The target was the PRC barrel domain of ribosome maturation factor RimM from Nitratiruptor sp.

Target sequence: EDEYFWFDILGCDVFEEGKRLGKVVDIQRLPAGDYLLVETDKSFVDMKKAKSFLIPFLDMFIEDVHLDQKRIDTKGAQDI

Starting binder, a nanobody, numbered sequentially along its chain: EVQLVESGGGLVQAGGSLRLSCVASGITIRNHIMAWYRQPPGNERDWVATILPGGTLYADSVKGRFTVSRDNAKNTLYLQMNSLEPEDTATYYCWDYQARIWGQGTLVTVSS

Structure prediction before any mutation:
Amino acid sequence: EDEYFWFDILGCDVFEEGKRLGKVVDIQRLPAGDYLLVETDKSFVDMKKAKSFLIPFLDMFIEDVHLDQKRIDTKGAQDI
Amino acid sequence: EVQLVESGGGLVQAGGSLRLSCVASGITIRNHIMAWYRQPPGNERDWVATILPGGTLYADSVKGRFTVSRDNAKNTLYLQMNSLEPEDTATYYCWDYQARIWGQGTLVTVSS
């Protein structure tokens, strides 16, 4: 059941406020929840943002998930 | 006002150890998701380790050598760094996911 979900999340583009932050390259799974490892988009790396960063898969950081578009919309992740 | 202040950085020989501290003020970090990131000289900031109420996560490059921990009574996040390598040379920053703030950083230089 859950194996379909994480396959759908891996490789998703991550967007915040209309800007592509990067792509999910790994999922860290703990009993308390899932955490997305995102490889930062080249344009953000050029603006001295982190090369990779971890986003908790929680409502506090996840705005919407559009699996049909392989896209996750986030909030608060641009500050990482 | 809310602040994170790192300390404990310095010069150490390869194979050595350091413990970094990140003292929080203006917030209570108990049960916060917090992380260490590092920025090598001339390179991008990159994720190192995260602590959350249910556990800890580490980048592959530091797994087994670094340990993140927290002392709630002192409102302080720690990073114990063992078996240091020259590639660990960087400015180390703490980050609080709930407060969305960075510390100012502490420089670690590992000489060969």

Every structure here was computed rather than measured, and every verdict on binding is a prediction drawn from a modeled interface.

The first round introduced G54W in CDR2 and W95R in CDR3, and the model suggested that they left affinity far lower than before. Binder G54 had only grazed target A32, while W95 had lain against target D79 and I80. The variant could not be placed with confidence, so its contacts were unknown. Either the added bulk or the loss of a broad aromatic surface could have been responsible. The starting sequence remained the working design.

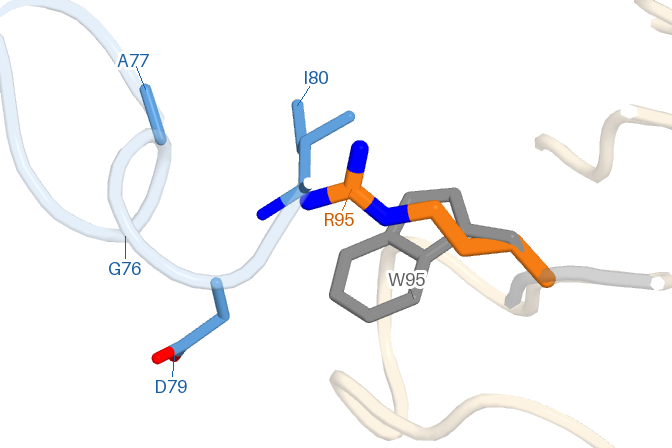
W95R, laid onto the earlier design's pose near target D79 and I80, with the old side chain gray, the new one orange and target residues blue. These views use one predicted model apiece and draw its polar contacts as dashes; the text follows the consensus of the predictions, so the two can differ.

When L52I and L57K were modeled together in CDR2, the predicted complex was greatly destabilized. Both leucines had rested on target L30 and Y35, and L57 also reached Q28. No reliable pose emerged. A charged lysine may have suited this largely nonpolar patch poorly, but its effect could not be separated from the isoleucine's. Both mutations were dropped.

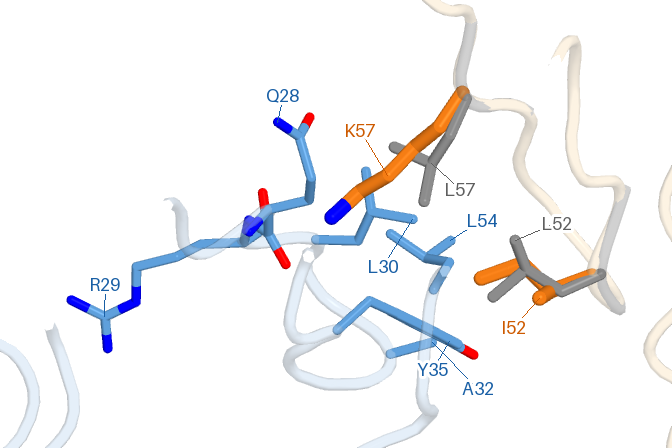
L52I and L57K, laid onto the earlier design's pose beside target Q28, L30 and Y35.

For the variant with I33P in CDR1 and G54K in CDR2, the computed strength of binding shrank sharply. Binder I33 had leaned on target P56, and the modeled pose was too uncertain to show what replaced that contact. Proline restricts the backbone, and replacing glycine removes flexibility, so either might have distorted a loop. Neither was kept.

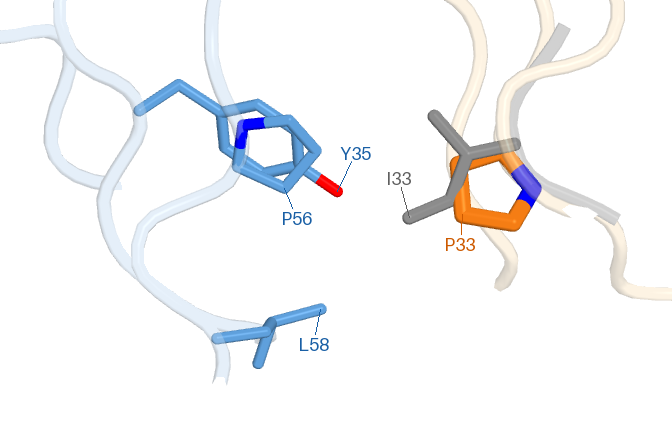
I33P beside target Y35, P56 and L58.

Following G54D alone, the binder was expected to hold the target about as tightly as the working design. Where glycine had hardly reached target A32, aspartate sat against it and hydrogen-bonded to its backbone. Elsewhere, binder R100 lost its contact with target G76. The gain may have been offset by that loss, or by the cost of stripping water from a carboxylate. The working design stayed as it was.

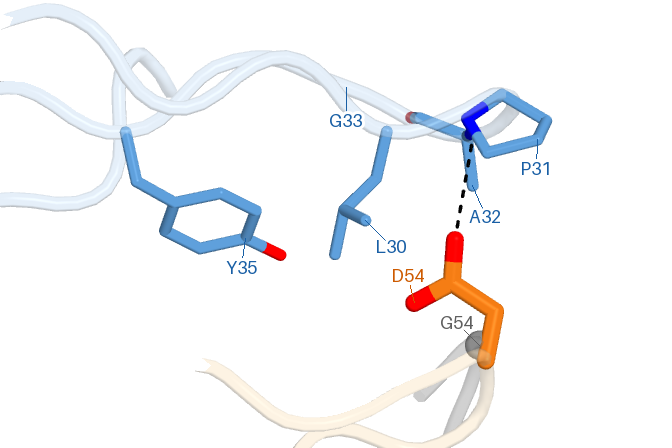
G54D beside target L30, P31 and A32.

Carrying L52V in CDR2, the binder was greatly improved in predicted binding. Leucine had contacted target L30 and Y35, whereas the shorter valine kept only Y35. The contacts alone did not explain the gain, though a smaller side chain may have let the loop settle more comfortably against the target. This variant became the working design.

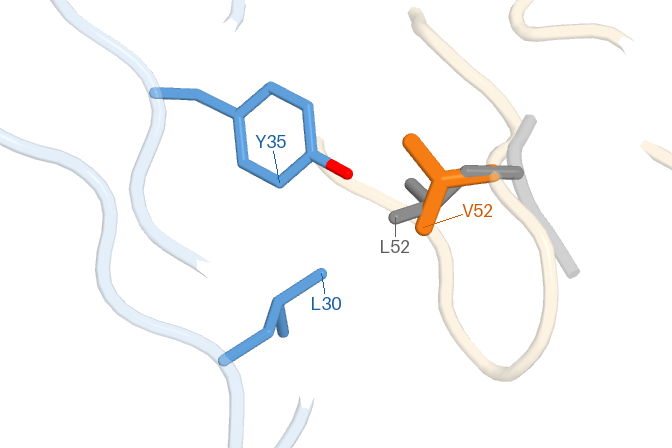
L52V beside target L30 and Y35.

The next variant, with V52A and G54D in CDR2, was set against the working design, and its modeled binding was superior. Alanine gave up valine's packing on target Y35 and only brushed Y35 and L30. Aspartate, replacing a glycine with no lasting contact, nestled against target L30, P31 and A32 and hydrogen-bonded to the A32 backbone. Binder I33 also gained target Y35, while binder D46 lost its bond to the target S52 backbone and R100 left target G76.

G54D had made little difference alongside L52, so a small residue at binder position 52 may have helped the aspartate fit. V52A was not tested alone, however, and the credit belonged to the pair. Both were carried forward.

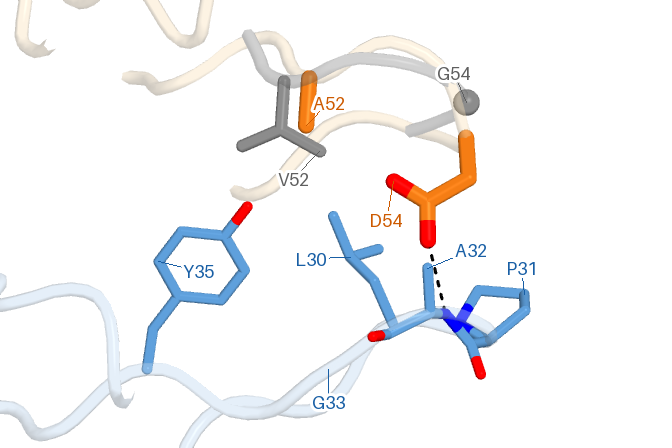
V52A and G54D beside target L30, P31, A32 and Y35.

The model suggested that Y97F and R100Y, both in CDR3, left affinity lower than before. Binder Y97 had hydrogen-bonded to the backbone of target L54 and packed against L54, P56, F61 and I80. Phenylalanine, lacking the hydroxyl, lost both links to L54 but kept the rest. At position 100, tyrosine traded arginine's hydrogen bond to the target M60 backbone for contact with F61 and G76. Either lost bond could have mattered, and the pair was set aside.

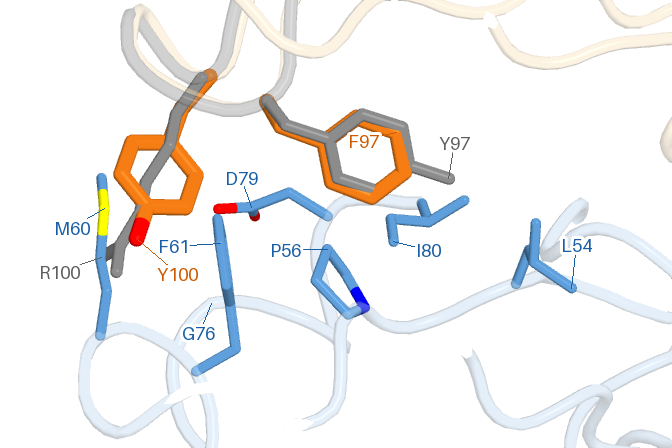
Y97F and R100Y among target L54, P56, M60, F61, G76 and I80.

When R30S and H32R were modeled in CDR1, the predicted stability of the complex was essentially unaffected. Neither binder position made a lasting contact before or after, which probably explained the tolerance. Farther away, binder R100 gained contacts with target F61 and G76 and a salt bridge to D79, while Q98 lost target M60. The working design was retained.

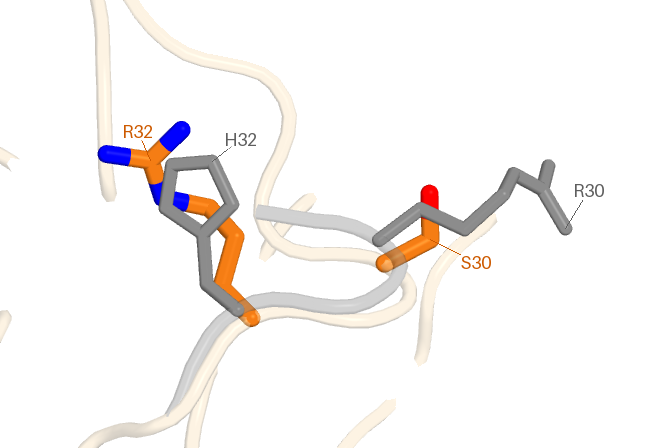
R30S and H32R, with no target residue close enough to be drawn.

For the variant with D54N in CDR2 and Y97H in CDR3, the computed strength of binding fell steeply. The neutral asparagine lost aspartate's bond to target A32 and merely skimmed P31 and A32. The smaller histidine ring kept target P56 and F61 but lost I80 and both links to L54. The whole pose shifted, plausibly because two anchors had loosened at once. The blame could not be divided, and neither mutation was adopted.

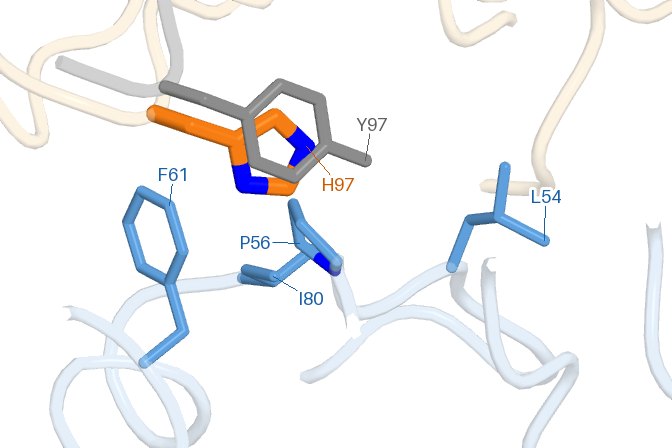
Y97H beside target L54, P56, F61 and I80.

Following D54L, the binder was expected to hold the target far less tightly. Leucine is close to aspartate in size, but its side chain cannot form hydrogen bonds. The bond to target A32 and the close fit against L30, P31 and A32 gave way to glancing contact with P31 and A32, and binder Q98 lost target M60. This target loop appeared to favor a polar partner for its backbone over a greasy one, so D54 stayed.

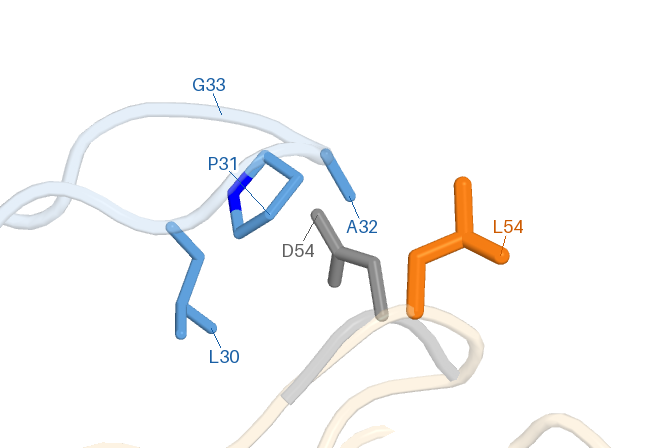
D54L beside target L30, P31 and A32.

Carrying T50S and G55K in CDR2, the binder was severely impaired in predicted binding. Binder T50 had rested on target L54, and G55 had lain just within reach of target L30. The variant had no dependable pose to inspect. Removing threonine's methyl group may have weakened packing, or lysine may have disturbed the loop. Both were discarded.

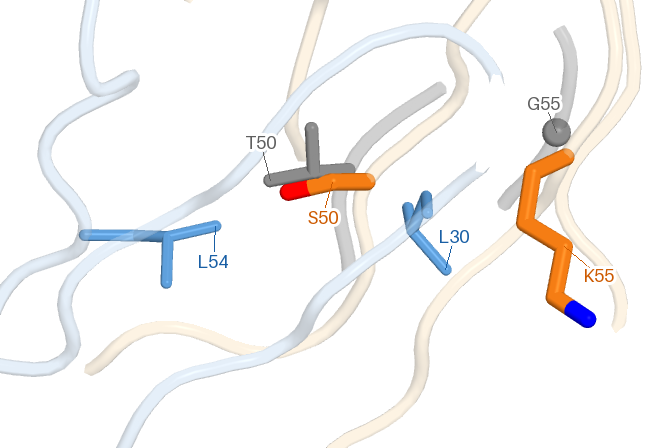
T50S and G55K near target L30 and L54.

The L57F variant, altered in CDR2, was compared with the working design, and its modeled binding was inferior. Phenylalanine kept leucine's contacts with target Q28, L30 and Y35 and added L54, and binder D46 regained its bond to the target S52 backbone. However, binder D54 lost target P31. The larger ring may have nudged the loop out of its best position, a reminder that extra contacts need not mean a better fit. Leucine was kept.

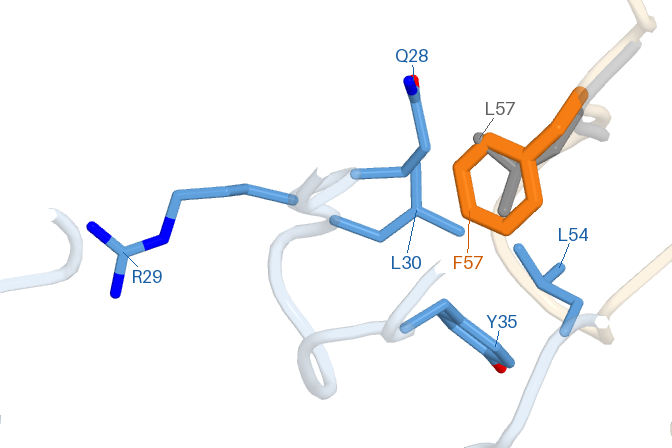
L57F beside target Q28, L30, Y35 and L54.

The model suggested that L57I left affinity about where it was. Like phenylalanine, isoleucine kept target Q28, L30 and Y35 and added L54, but this time the contacts of binder D54 survived. A nonpolar side chain of leucine's size seemed sufficient here, whatever its branching. With no clear gain, the working design kept L57.

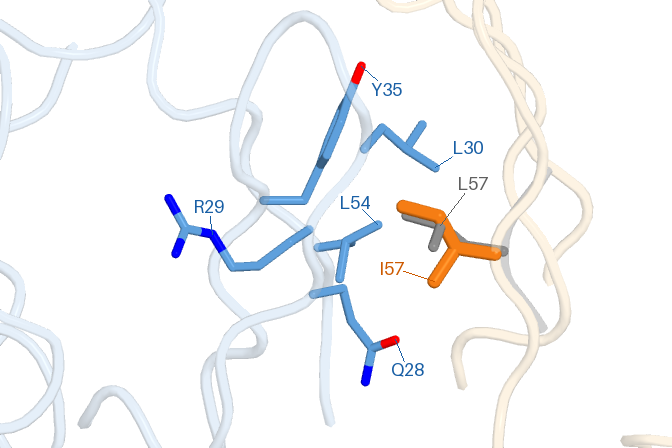
L57I beside target Q28, L30, Y35 and L54.

When G55D was modeled in CDR2, the predicted complex was strongly destabilized. The new aspartate pressed on target L30, which glycine had scarcely reached. Its neighbor, binder D54, lost target L30, P31 and the hydrogen bond to A32. The loop may have needed glycine's backbone freedom, or simply the absence of a side chain, to present D54 well. Repulsion between adjacent carboxylates could have added to the cost. G55 stayed.

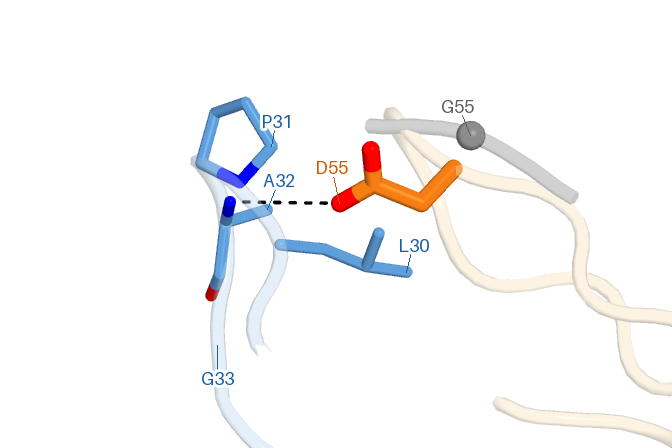
G55D beside target L30, P31 and A32.

For the I33Y variant, altered in CDR1, the computed strength of binding persisted at about the same level. Tyrosine kept isoleucine's contacts with target Y35 and P56 and extended to L58 and F61. Binder A52 gained target Y35, R100 regained target G76 and D46 bonded to the target S52 backbone, but D54 lost target P31. There seemed to be room for a ring, with gains and losses roughly canceling. The mutation was not carried forward.

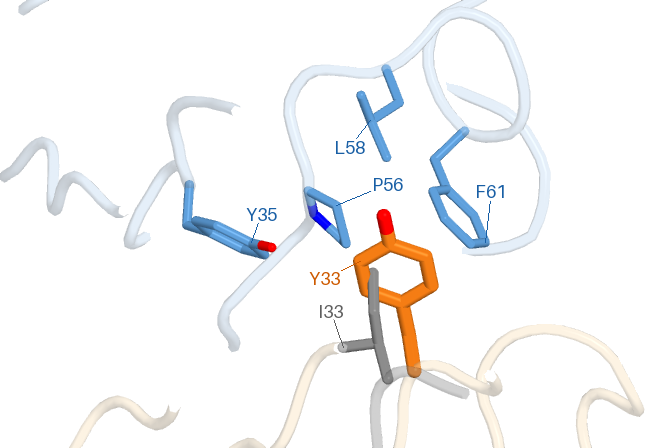
I33Y beside target Y35, P56, L58 and F61.

Following D54K in CDR2, the binder was expected to hold the target less tightly. The long, positive lysine only skirted target L30 and P31, giving up aspartate's close packing and its bond to A32. Lysine's amine donates hydrogen bonds, so it probably could not stand in for an accepting carboxylate. Binder D46 and R100 regained the target S52 backbone and G76, respectively, apparently without making up the loss. The working design kept D54.

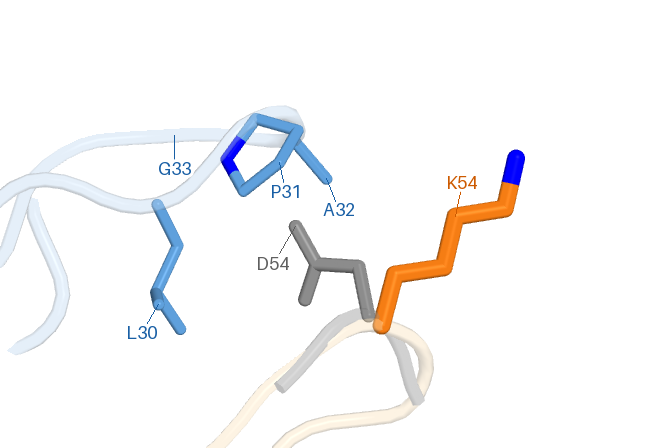
D54K beside target L30, P31 and A32.

Carrying Y97K in CDR3, the binder was impaired in predicted binding. Lysine preserved the hydrogen bond to the target L54 backbone, added one to the A77 backbone and formed a salt bridge with D79. It still contacted target P56 and F61 but no longer packed against L54 or I80. Binder Y37, in the framework, also gained target D79 while losing F53, I80 and its own bond to L54. New polar links seemed a poor exchange for well-seated aromatic rings, and Y97 was retained.

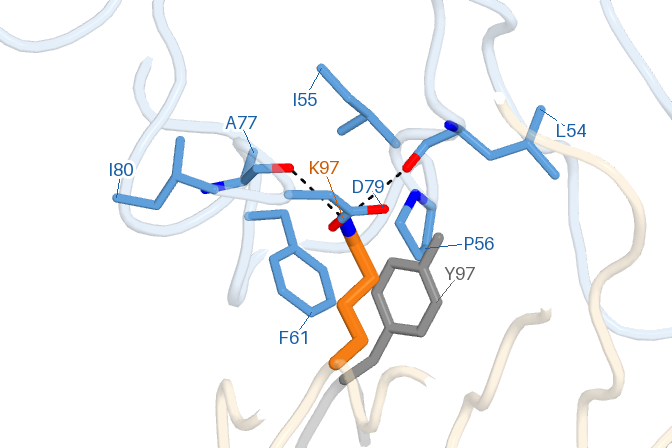
Y97K among target L54, P56, F61, A77, D79 and I80.

The Y97I variant was set against the working design, and its modeled binding was far inferior. Isoleucine kept target P56 and F61 but lost I80 and both links to L54. The losses spread, as binder I33 left target P56, Y37 left target I80 and W95 left target D79. A short nonpolar side chain apparently offered neither tyrosine's reach nor its hydrogen bond, and the mutation was rejected.

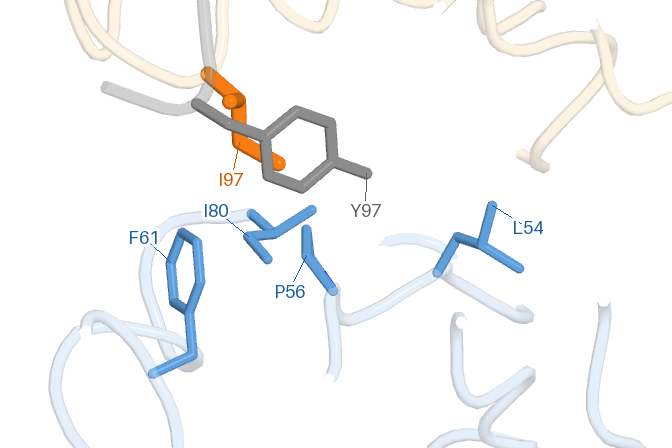
Y97I beside target L54, P56, F61 and I80.

The best design overall was the one from the sixth round, which differed from the start by L52A and G54D. It had a confidently modeled interface and was predicted to bind far better than the starting nanobody.

Final sequence: EVQLVESGGGLVQAGGSLRLSCVASGITIRNHIMAWYRQPPGNERDWVATIAPDGTLYADSVKGRFTVSRDNAKNTLYLQMNSLEPEDTATYYCWDYQARIWGQGTLVTVSS

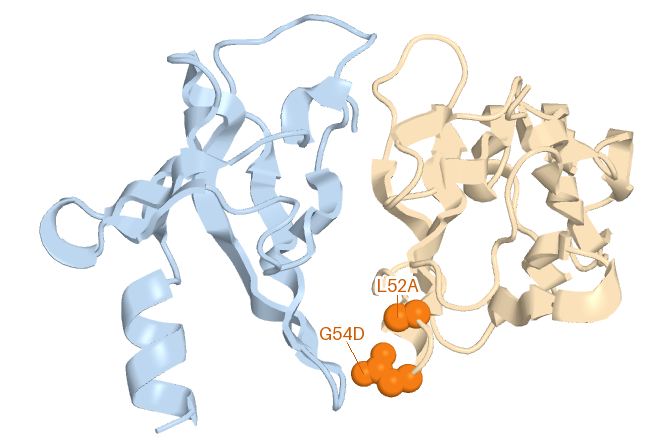
The whole final complex, with the target pale blue, the binder pale orange and the side chains that differ from the start shown as orange spheres.

In CDR2, the predictions favored a small residue at binder position 52 and, alongside it, an aspartate at 54 to meet the backbone of target A32. They also favored glycine at 55 and a medium-sized nonpolar residue, leucine or isoleucine, at 57 against target Q28, L30 and Y35. In CDR3 they favored tyrosine at 97, which combined a hydrogen bond to target L54 with packing against L54, P56, F61 and I80. Binder position 33 accepted isoleucine or tyrosine over target Y35 and P56.

The framework carried much of the remaining interface. Binder Y37 and W102 paired aromatic packing with hydrogen bonds to the target backbone, W47 covered target L37 and L54, and E44, R45 and D46 engaged target A50 through S52. None of these was mutated, and binder T50, W95 and R100 were changed only in pairs, so their individual requirements stayed uncertain.

The predictions argued against leucine or lysine at binder position 54, aspartate at 55, phenylalanine at 57, and lysine or isoleucine at 97. Above all, they disfavored new contacts gained at the cost of the hold that binder D54 and Y97 had on the target.